Engineer: The target is an ABM domain-containing protein from a Marinimicrobia bacterium.

Target sequence: MALANTPKPPYYAVIFTSQHTGKEKEEYGRTSAKMVDLANKQPGFLGVDSVRDESGKGITSVYWKDKESIDAWRNHPKHKKVKKRGRAIWYENYFLRIAKVEKDYGKI

Starting nanobody, numbered sequentially along the chain: QVQLQESGGGLVQAGGSLRLSCAASGTTSSPYQMGWYRQAPGKERELVAGIFSYGDAFYADSVKSRFTISRDNAKNTVYLQMNSLKPEDTAVYYCAALIQGRGLKLYWGQGTQVTVSS

Folding the sequences together gives this model.
Amino acid sequence: MALANTPKPPYYAVIFTSQHTGKEKEEYGRTSAKMVDLANKQPGFLGVDSVRDESGKGITSVYWKDKESIDAWRNHPKHKKVKKRGRAIWYENYFLRIAKVEKDYGKI
Amino acid sequence: QVQLQESGGGLVQAGGSLRLSCAASGTTSSPYQMGWYRQAPGKERELVAGIFSYGDAFYADSVKSRFTISRDNAKNTVYLQMNSLKPEDTAVYYCAALIQGRGLKLYWGQGTQVTVSS
């Protein structure tokens, strides 16, 4: 089990919880890979953890250096287009939480 | 270093079969997604098939019913069984994987040639 290896706190986590509709699995698979690749190239990107089970329930945690990096990603044209498609087709419901990580520990 | 190594490409007559393999090395994590893309001369690279760690497979319309993707999580290996091959399947086939290392990242193999003669 591999986990994101973030620097020492503080940093930010954007936690996206969703239920997938099951529609357009091919386009979702292709698009999710492209978005991970693009996010990795963004200023302030620190990592991502993502899981989804067979029922379509998923959690993605993306880690960022600061709020400015989060805002830049939120406003990125390609990401905005993908989010619109996700809201319309891929996600039955979803919720996003933005949190500051003040302490972390564990075994990586 | 994470590396993806394709194998199983080659020359085959139309109607024949090939099985591609791709092993991920340099990581202890099971890839979140593995898949195959292909690129014919003068064309853009296109998705062929993909499979998530939780078992969902997806296919391009052009290969549904003929190609089957599967994975062996213990070996971090993905397979593409290609049946009823057609000349239009001729391309370089690339393995791709989303792998959790220092963050989730997309990796590509070097490609393996598949040539289908008429």
């Amino acid at each position: 089990m591999a986990l994101a290896n973030t620097p020492k706190p503080p940093y930010y986590a954007v936690i996206f919880t969703s239920q997938h509709t099951g529609k357009e699995k091919e386009e979702y698979g292709r698009t999710s890979a492209k978005m991970v690749d693009l996010a990795n190239k963004q200023p302030g990107f620190l990592g991502v953890d993502s899981v989804r089970d067979e029922s379509g329930k998923g959690i993605t945690s993306v880690y960022w250096k600061d709020k400015e990096s989060i805002d830049a990603w939120r406003n990125h044209p390609k990401h905005k287009k993908v989010k619109k498609r996700g809201r319309a087709i891929w996600y039955e419901n979803y919720f996003l939480r933005i949190a500051k990580v003040e302490k972390d520990y564990g075994k990586i | 270093q994470v590396q993806l190594q394709e194998s199983g490409g080659g020359l085959v007559q139309a109607g024949g079969s090939l099985r591609l393999s791709c092993a991920a090395s340099g990581t202890t994590s099971s890839p979140y997604q593995m898949g195959w893309y292909r690129q014919a001369p003068g064309k853009e690279r296109e998705l062929v098939a993909g499979i998530f760690s939780y078992g969902d497979a997806f296919y391009a319309d052009s290969v549904k019913s003929r190609f089957t993707i599967s994975r062996d999580n213990a070996k971090n290996t993905v397979y593409l069984q290609m049946n009823s091959l057609k000349p239009e399947d001729t391309a370089v086939y690339y393995c791709a994987a989303l792998i959790q290392g220092r963050g989730l990242k997309l990796y590509w193999g070097q490609g393996t040639q598949v040539t289908v003669s008429s």

Analyst: All structures and changes in binding here are predictions, not measurements.

Engineer: What is the expected effect of phenylalanine in place of the binder's Leu98?

Analyst: It is expected to diminish binding. This CDR3 leucine rests against Ala33 and Val36 on a target helix. The variant has no reliable placement, perhaps because a rigid ring is too bulky there.

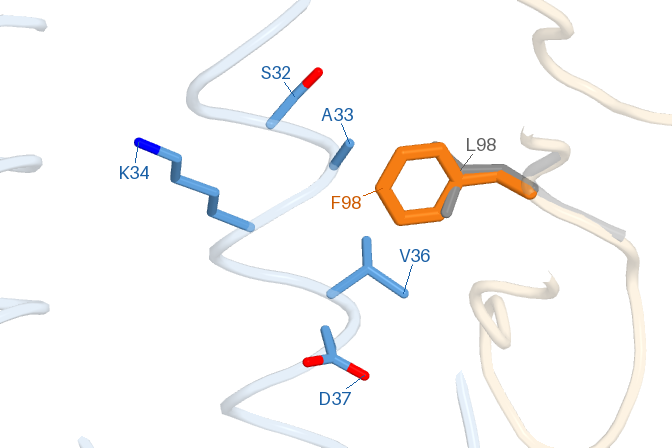
Phenylalanine (orange) in place of Leu98 (gray), overlaid on the baseline pose, with target Ala33, Val36 and Asp37 in blue. Throughout, dashed lines are the polar contacts of just the one model drawn; the text goes by what most predictions agree on, which may be fewer bonds.

Engineer: Could glycine in place of Gln33, tyrosine in place of Phe52 and serine in place of Leu106 cost the binder some grip?

Analyst: Yes, the predicted grip loosens, and the pose becomes uncertain. Glycine cannot make Gln33's hydrogen bond to the target's Gly29 backbone, and tyrosine adds a hydroxyl where Phe52 meets target Tyr28 and Gly29. Leu106 has no stable contact in the baseline, but no single mutation can be blamed.

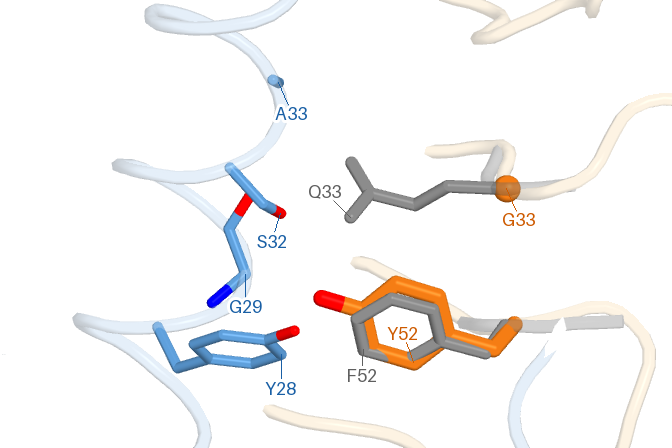
Tyrosine in place of Phe52 and glycine in place of Gln33, overlaid on the baseline pose near target Tyr28 and Gly29.

Engineer: Would tyrosine in place of Leu104 make a stronger or weaker candidate?

Analyst: Weaker, the prediction suggests. In CDR3, Leu104 nestles against target Val36 and Val48 while its backbone bonds to target Asn40. Tyrosine yields no dependable pose and may fit that nonpolar patch poorly.

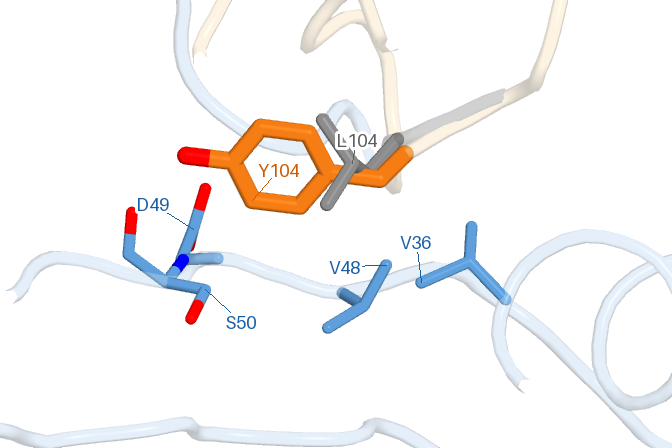
Tyrosine in place of Leu104, overlaid on the baseline pose near target Val36 and Val48.

Engineer: Does glutamate in place of Gln100, with tryptophan in place of Leu104, cost us anything?

Analyst: Yes, predicted binding drops, with no clear pose. Gln100 in CDR3 hydrogen-bonds to the target's Asp49 and Val48 backbone. Glutamate might repel that aspartate, and tryptophan might crowd the leucine's site, but their effects are not separated.

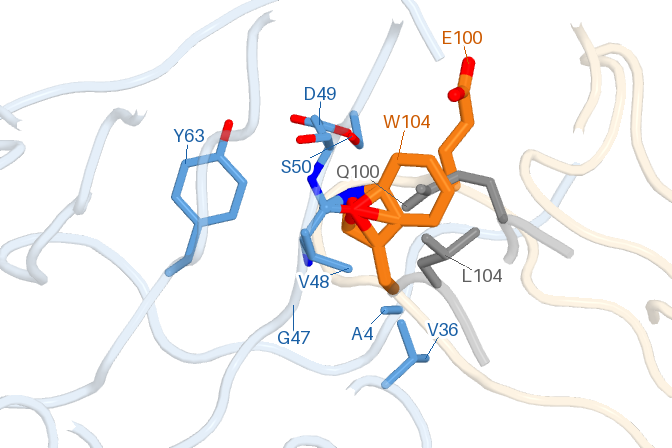
Tryptophan in place of Leu104 and glutamate in place of Gln100, with target Val36, Val48 and Asp49.

Engineer: What should we expect from glutamine in place of Leu104?

Analyst: Diminished binding is expected, and the placement is unreliable. A polar amide is a poor partner for the target's two valines. Together with the aromatic variants, this suggests that both leucine's shape and its nonpolar character matter.

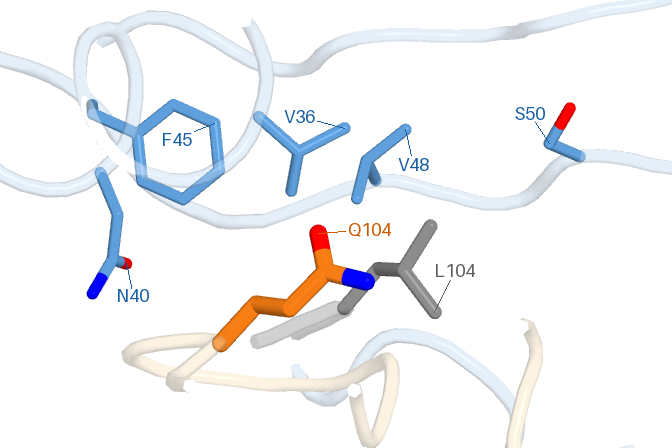
Glutamine in place of Leu104, with target Val36, Asn40 and Val48.

Engineer: Could alanine in place of Gln33 and asparagine in place of Gly101 loosen the grip?

Analyst: No, the modelled grip tightens greatly, and this becomes the baseline. Binder Ala33 gives up the bond to target Gly29. Gly101 grazes target Leu3, Ala4 and Asn5, whereas Asn101 grazes Ala2. The binder's Asp56 also gains packing against target Lys25. These modest changes hardly explain the gain, and neither mutation can take sole credit.

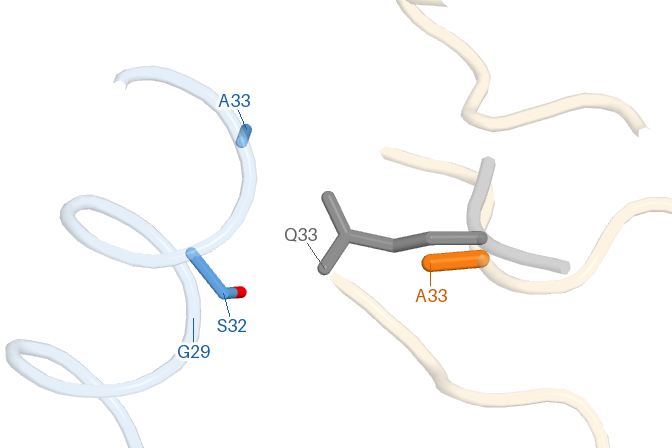
Alanine in place of Gln33, with target Gly29, Ser32 and Ala33.

Engineer: Is the candidate stronger or weaker with valine in place of Tyr32?

Analyst: Much weaker, by prediction. This CDR1 tyrosine lies against Ser50 and Val51 on a target strand. Valine probably cannot cover the same surface, and no convincing pose emerges.

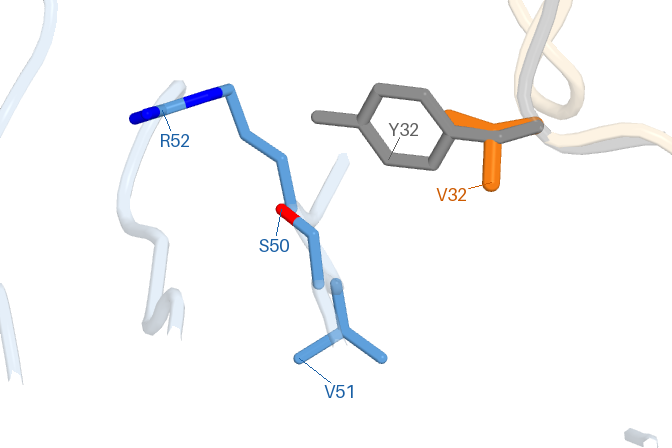
Valine in place of Tyr32, overlaid on the baseline pose near target Ser50, Val51 and Arg52.

Engineer: Is there a cost to valine in place of Leu98 plus methionine in place of Gly103?

Analyst: Yes, a large predicted loss, with no settled pose. Valine may fall short of target Ala33 and Val36. Methionine adds bulk where Gly103 skims the target's N-terminal residues and Val48. Either could be responsible.

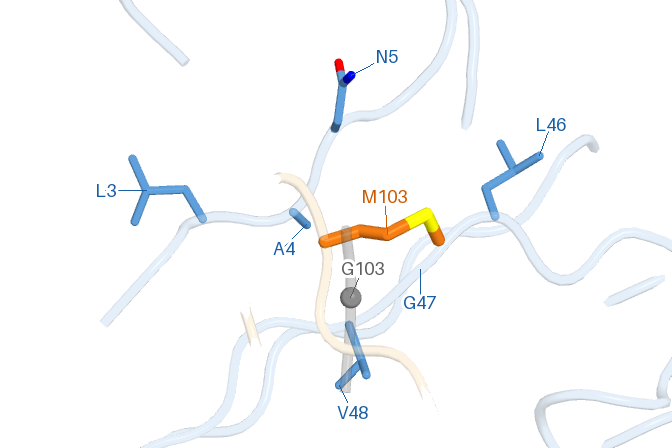
Methionine in place of Gly103, with target Leu3, Ala4 and Val48.

Engineer: What is the expected effect of tryptophan in place of Tyr59?

Analyst: Essentially none is expected, so the baseline stays. Either ring at this CDR2 position only brushes target Glu26, which may explain the tolerance.

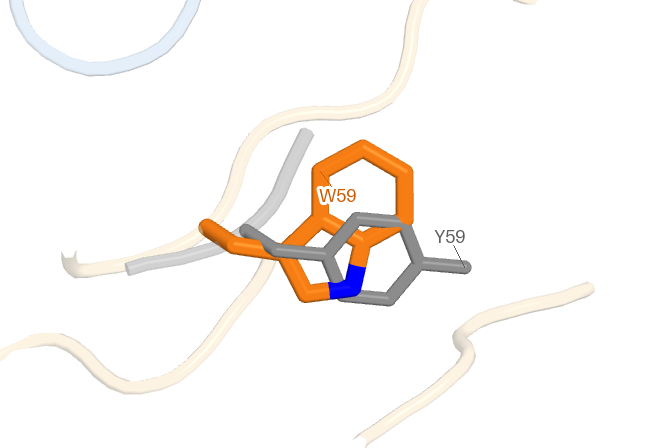
Tryptophan in place of Tyr59, with no target residue near enough to draw.

Engineer: Could glutamate in place of Phe58 and asparagine in place of Arg102 cost some grip?

Analyst: Yes, the predicted grip loosens sharply, leaving the pose in doubt. Phe58 in CDR2 covers target Lys25, Glu26 and Gly29, so glutamate would remove a ring and bring like charges together. Arg102 only skirts the target's N-terminus, though its replacement may also matter.

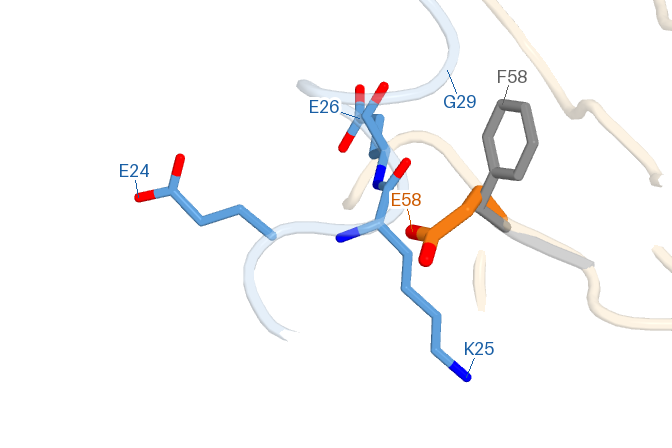
Glutamate in place of Phe58, overlaid on the baseline pose near target Lys25, Glu26 and Gly29.

Engineer: Would aspartate in place of Asn101 be stronger or weaker?

Analyst: Far weaker, as modelled, with no trustworthy placement. Asn101's faint contact with target Ala2 does not explain that. Since the two side chains are similar in size, the negative charge is a plausible cause.

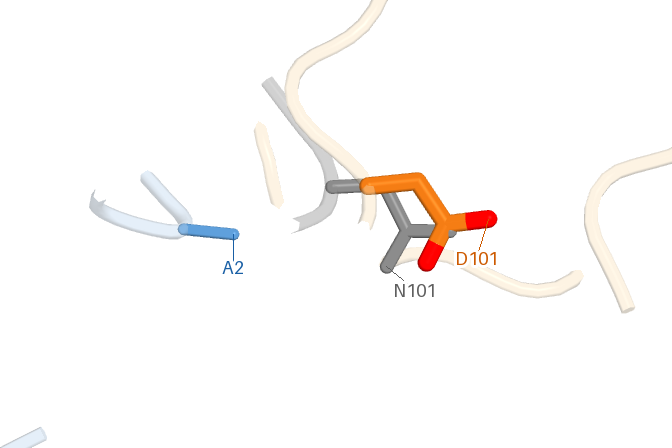
Aspartate in place of Asn101, with target Ala2.

Engineer: Does glutamine in place of Ala57 cost us anything?

Analyst: No, it gains predicted binding and joins the baseline. Both residues at this CDR2 position make only glancing contact with target Lys25, so the contacts leave the gain unexplained.

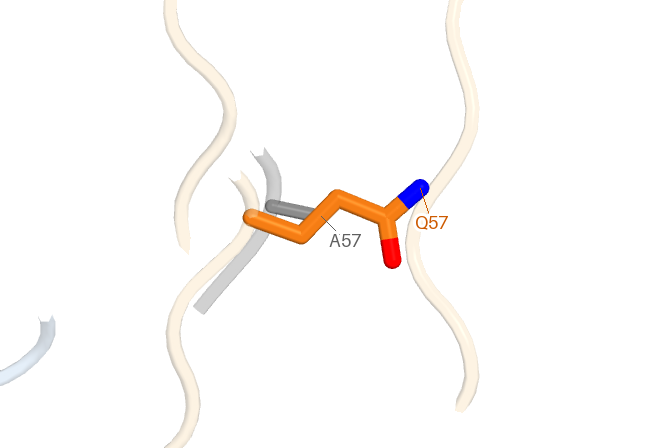
Glutamine in place of Ala57, with no target residue near enough to draw.

Engineer: What should we expect from glutamine in place of the binder's Ala33, serine in place of Asp56 and tryptophan in place of Tyr59?

Analyst: Enhanced binding is expected, and all three enter the baseline. The restored Gln33 hydrogen-bonds to the target's Gly29 backbone and Ser32. Ser56 gives up the salt bridge and packing with target Lys25, while Trp59 stays peripheral. Binder Tyr32 trades target Ser50 for Arg52, and Arg102 gains packing against target Met1. The hydrogen bonds may outweigh the lost salt bridge, but this step does not isolate them.

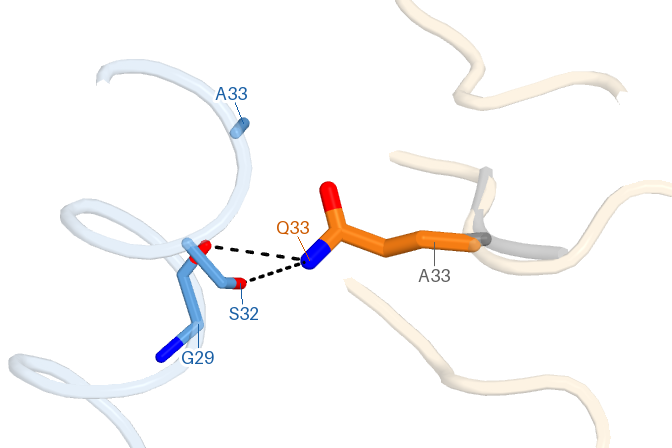
Glutamine in place of binder Ala33, with target Gly29, Ser32 and Ala33.

Engineer: Could asparagine in place of Ser29 and isoleucine in place of Gln100 weaken the grip?

Analyst: Yes, the computed grip loosens greatly, and the pose is unresolved. Gln100 now bonds to the target's Ser50 backbone, which isoleucine's side chain cannot do. Ser29 in CDR1 scarcely reaches target Ala2, but its mutation may contribute.

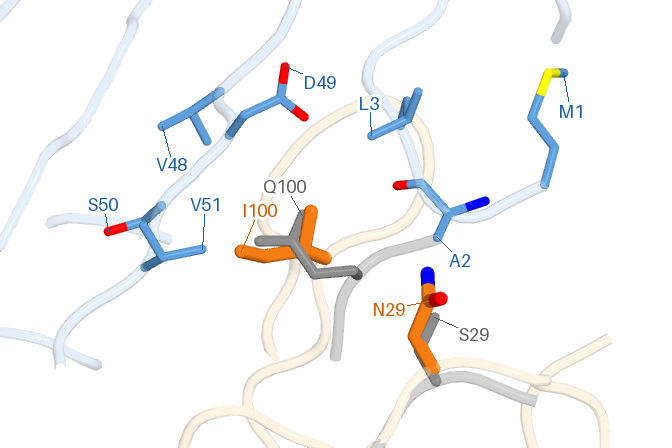
Isoleucine in place of Gln100 and asparagine in place of Ser29, overlaid on the baseline pose near target Ala2 and Ser50.

Engineer: Do serine in place of Phe58 and threonine in place of Gly103 make a stronger or weaker candidate?

Analyst: Far weaker, the prediction suggests. Ser58 keeps target Lys25 and Glu26 but loses Gly29. Gly103 pairs backbone to backbone with target Ala2 and Leu3, whereas threonine meets Gly47 and bonds to Val48. Despite some new contacts elsewhere, Gln100 and Arg102 lose their bonds to target Ser50 and Met1, respectively. A branched side chain may displace the loop, though the missing ring could matter too.

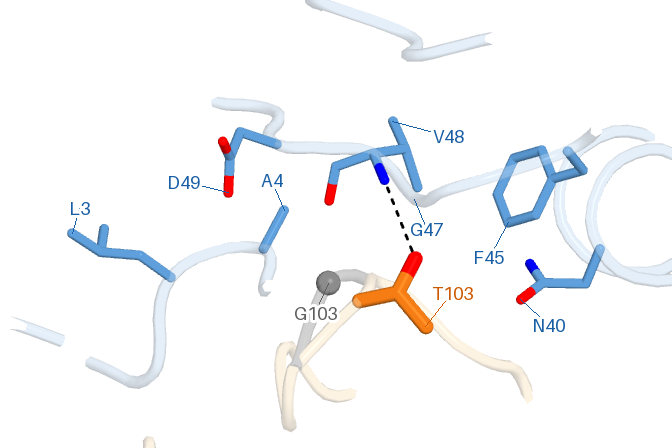
Threonine in place of Gly103, with target Leu3, Gly47 and Val48.

Engineer: Is there a cost to leucine in place of Phe58, serine in place of Arg102 and isoleucine in place of Leu104?

Analyst: Yes, predicted binding falls steeply, and the binder sits differently. Position 102 loses its backbone bonds to target Met1 and Ala2, position 104 leaves target Val36 and Val48 for Pro7 and Lys65, and Leu58 merely grazes target Asn40. With everything moving, the cause cannot be assigned.

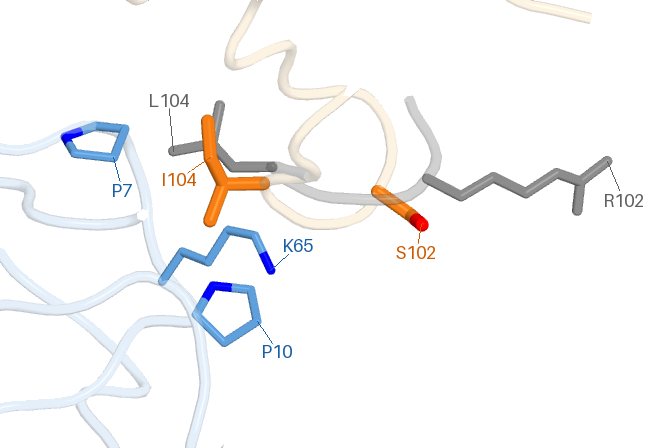
Isoleucine in place of Leu104 and serine in place of Arg102, with the baseline overlaid on the variant's pose near target Pro7, Pro10 and Lys65.

Engineer: What is the expected effect of lysine in place of Gln100 and glutamate in place of Asn101?

Analyst: Binding is expected to diminish greatly. Lys100 still meets target Ala2 but lacks the Ser50 bond, and Glu101 has no lasting contact. Tyr32 also loses target Arg52, and Arg102 loses target Met1. This echoes the trouble with aspartate at 101, although lysine may share the blame.

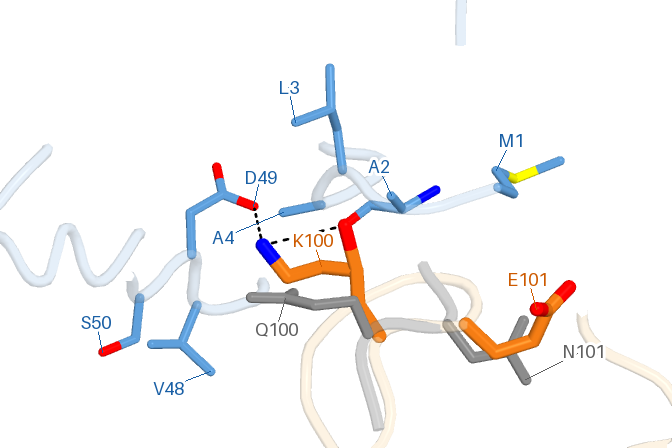
Lysine in place of Gln100 and glutamate in place of Asn101, with target Met1, Ala2 and Ser50.

Engineer: Could isoleucine in place of both Ser56 and Lys105 cost some grip?

Analyst: Yes, the modelled grip is much looser. Ile56 gains packing against target Lys25, and position 105 stays marginal near target Asn40. However, CDR3 loses its bond from Gln100 to target Ser50, its bond from Gly103 to target Ala2, and Arg102's packing against target Met1. Those losses seem to outweigh the added contact.

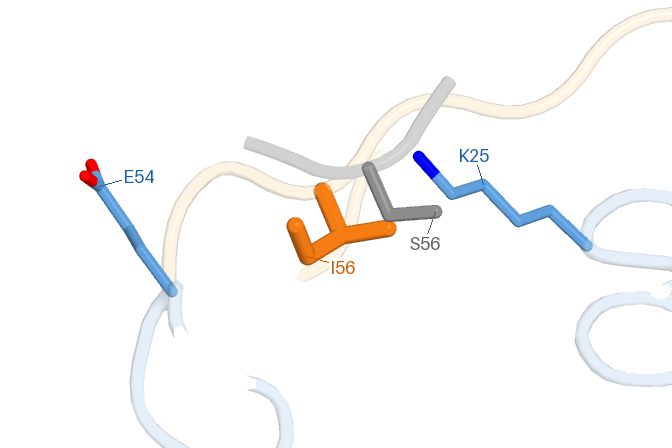
Isoleucine in place of Ser56, with target Lys25 and Glu54.

Engineer: Would arginine in place of Phe58 and aspartate in place of Leu106 be stronger or weaker?

Analyst: Much weaker, by prediction, and in another pose. Position 58 abandons target Lys25, Glu26 and Gly29 to bond with the backbone of Asn40 and Gln42. Leu106 rests against target Asp37, which aspartate might repel, and Asp106 instead forms a salt bridge with target Lys65. The new polar contacts apparently do not make up for the original fit.

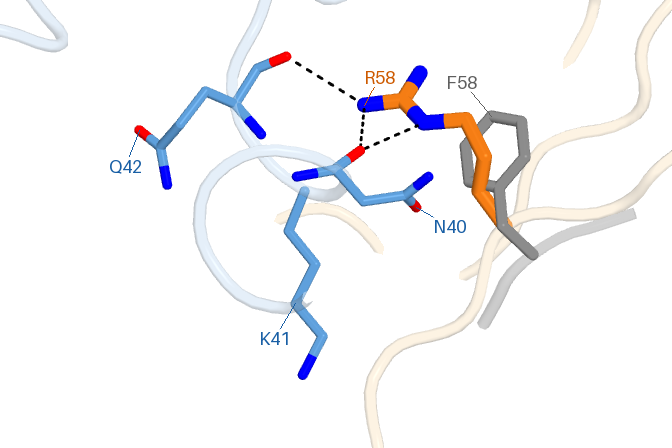
Arginine in place of Phe58, with the baseline overlaid on the variant's pose near target Asn40, Lys41 and Gln42.

Engineer: Which design is best overall?

Analyst: The one with serine in place of Asp56, glutamine in place of Ala57, tryptophan in place of Tyr59 and asparagine in place of Gly101. It is predicted to bind far better than the start, with a confidently modelled interface.

Its sequence: QVQLQESGGGLVQAGGSLRLSCAASGTTSSPYQMGWYRQAPGKERELVAGIFSYGSQFWADSVKSRFTISRDNAKNTVYLQMNSLKPEDTAVYYCAALIQNRGLKLYWGQGTQVTVSS

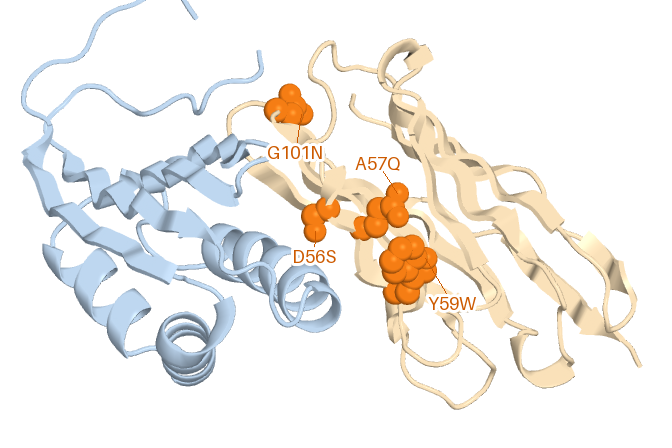
The whole final complex, with the target pale blue, the binder pale orange and side chains that differ from the start as orange spheres.

Engineer: What does this target want from a binder?

Analyst: In CDR3, the predictions favor leucines at 98 and 104 against the target's nonpolar Ala33, Val36 and Val48. They favor Gln100 for hydrogen bonding, and Arg102 and a small Gly103 pairing with the target's N-terminal backbone. Elsewhere they favor aromatic Tyr32 and Tyr54 on the target strand, with Phe52, Phe58 and hydrogen-bonding Gln33 along the helix, though alanine is tolerated at 33. Neutral amides at 57 and 101 accompany gains that the contacts do not explain.

The predictions argue against a ring at 98, aromatic or polar residues at 104, valine at 32 and negative charge at 101. Replacing Phe58, Gln100 or Gly103 also looks unfavorable, although that evidence comes only from combined mutations.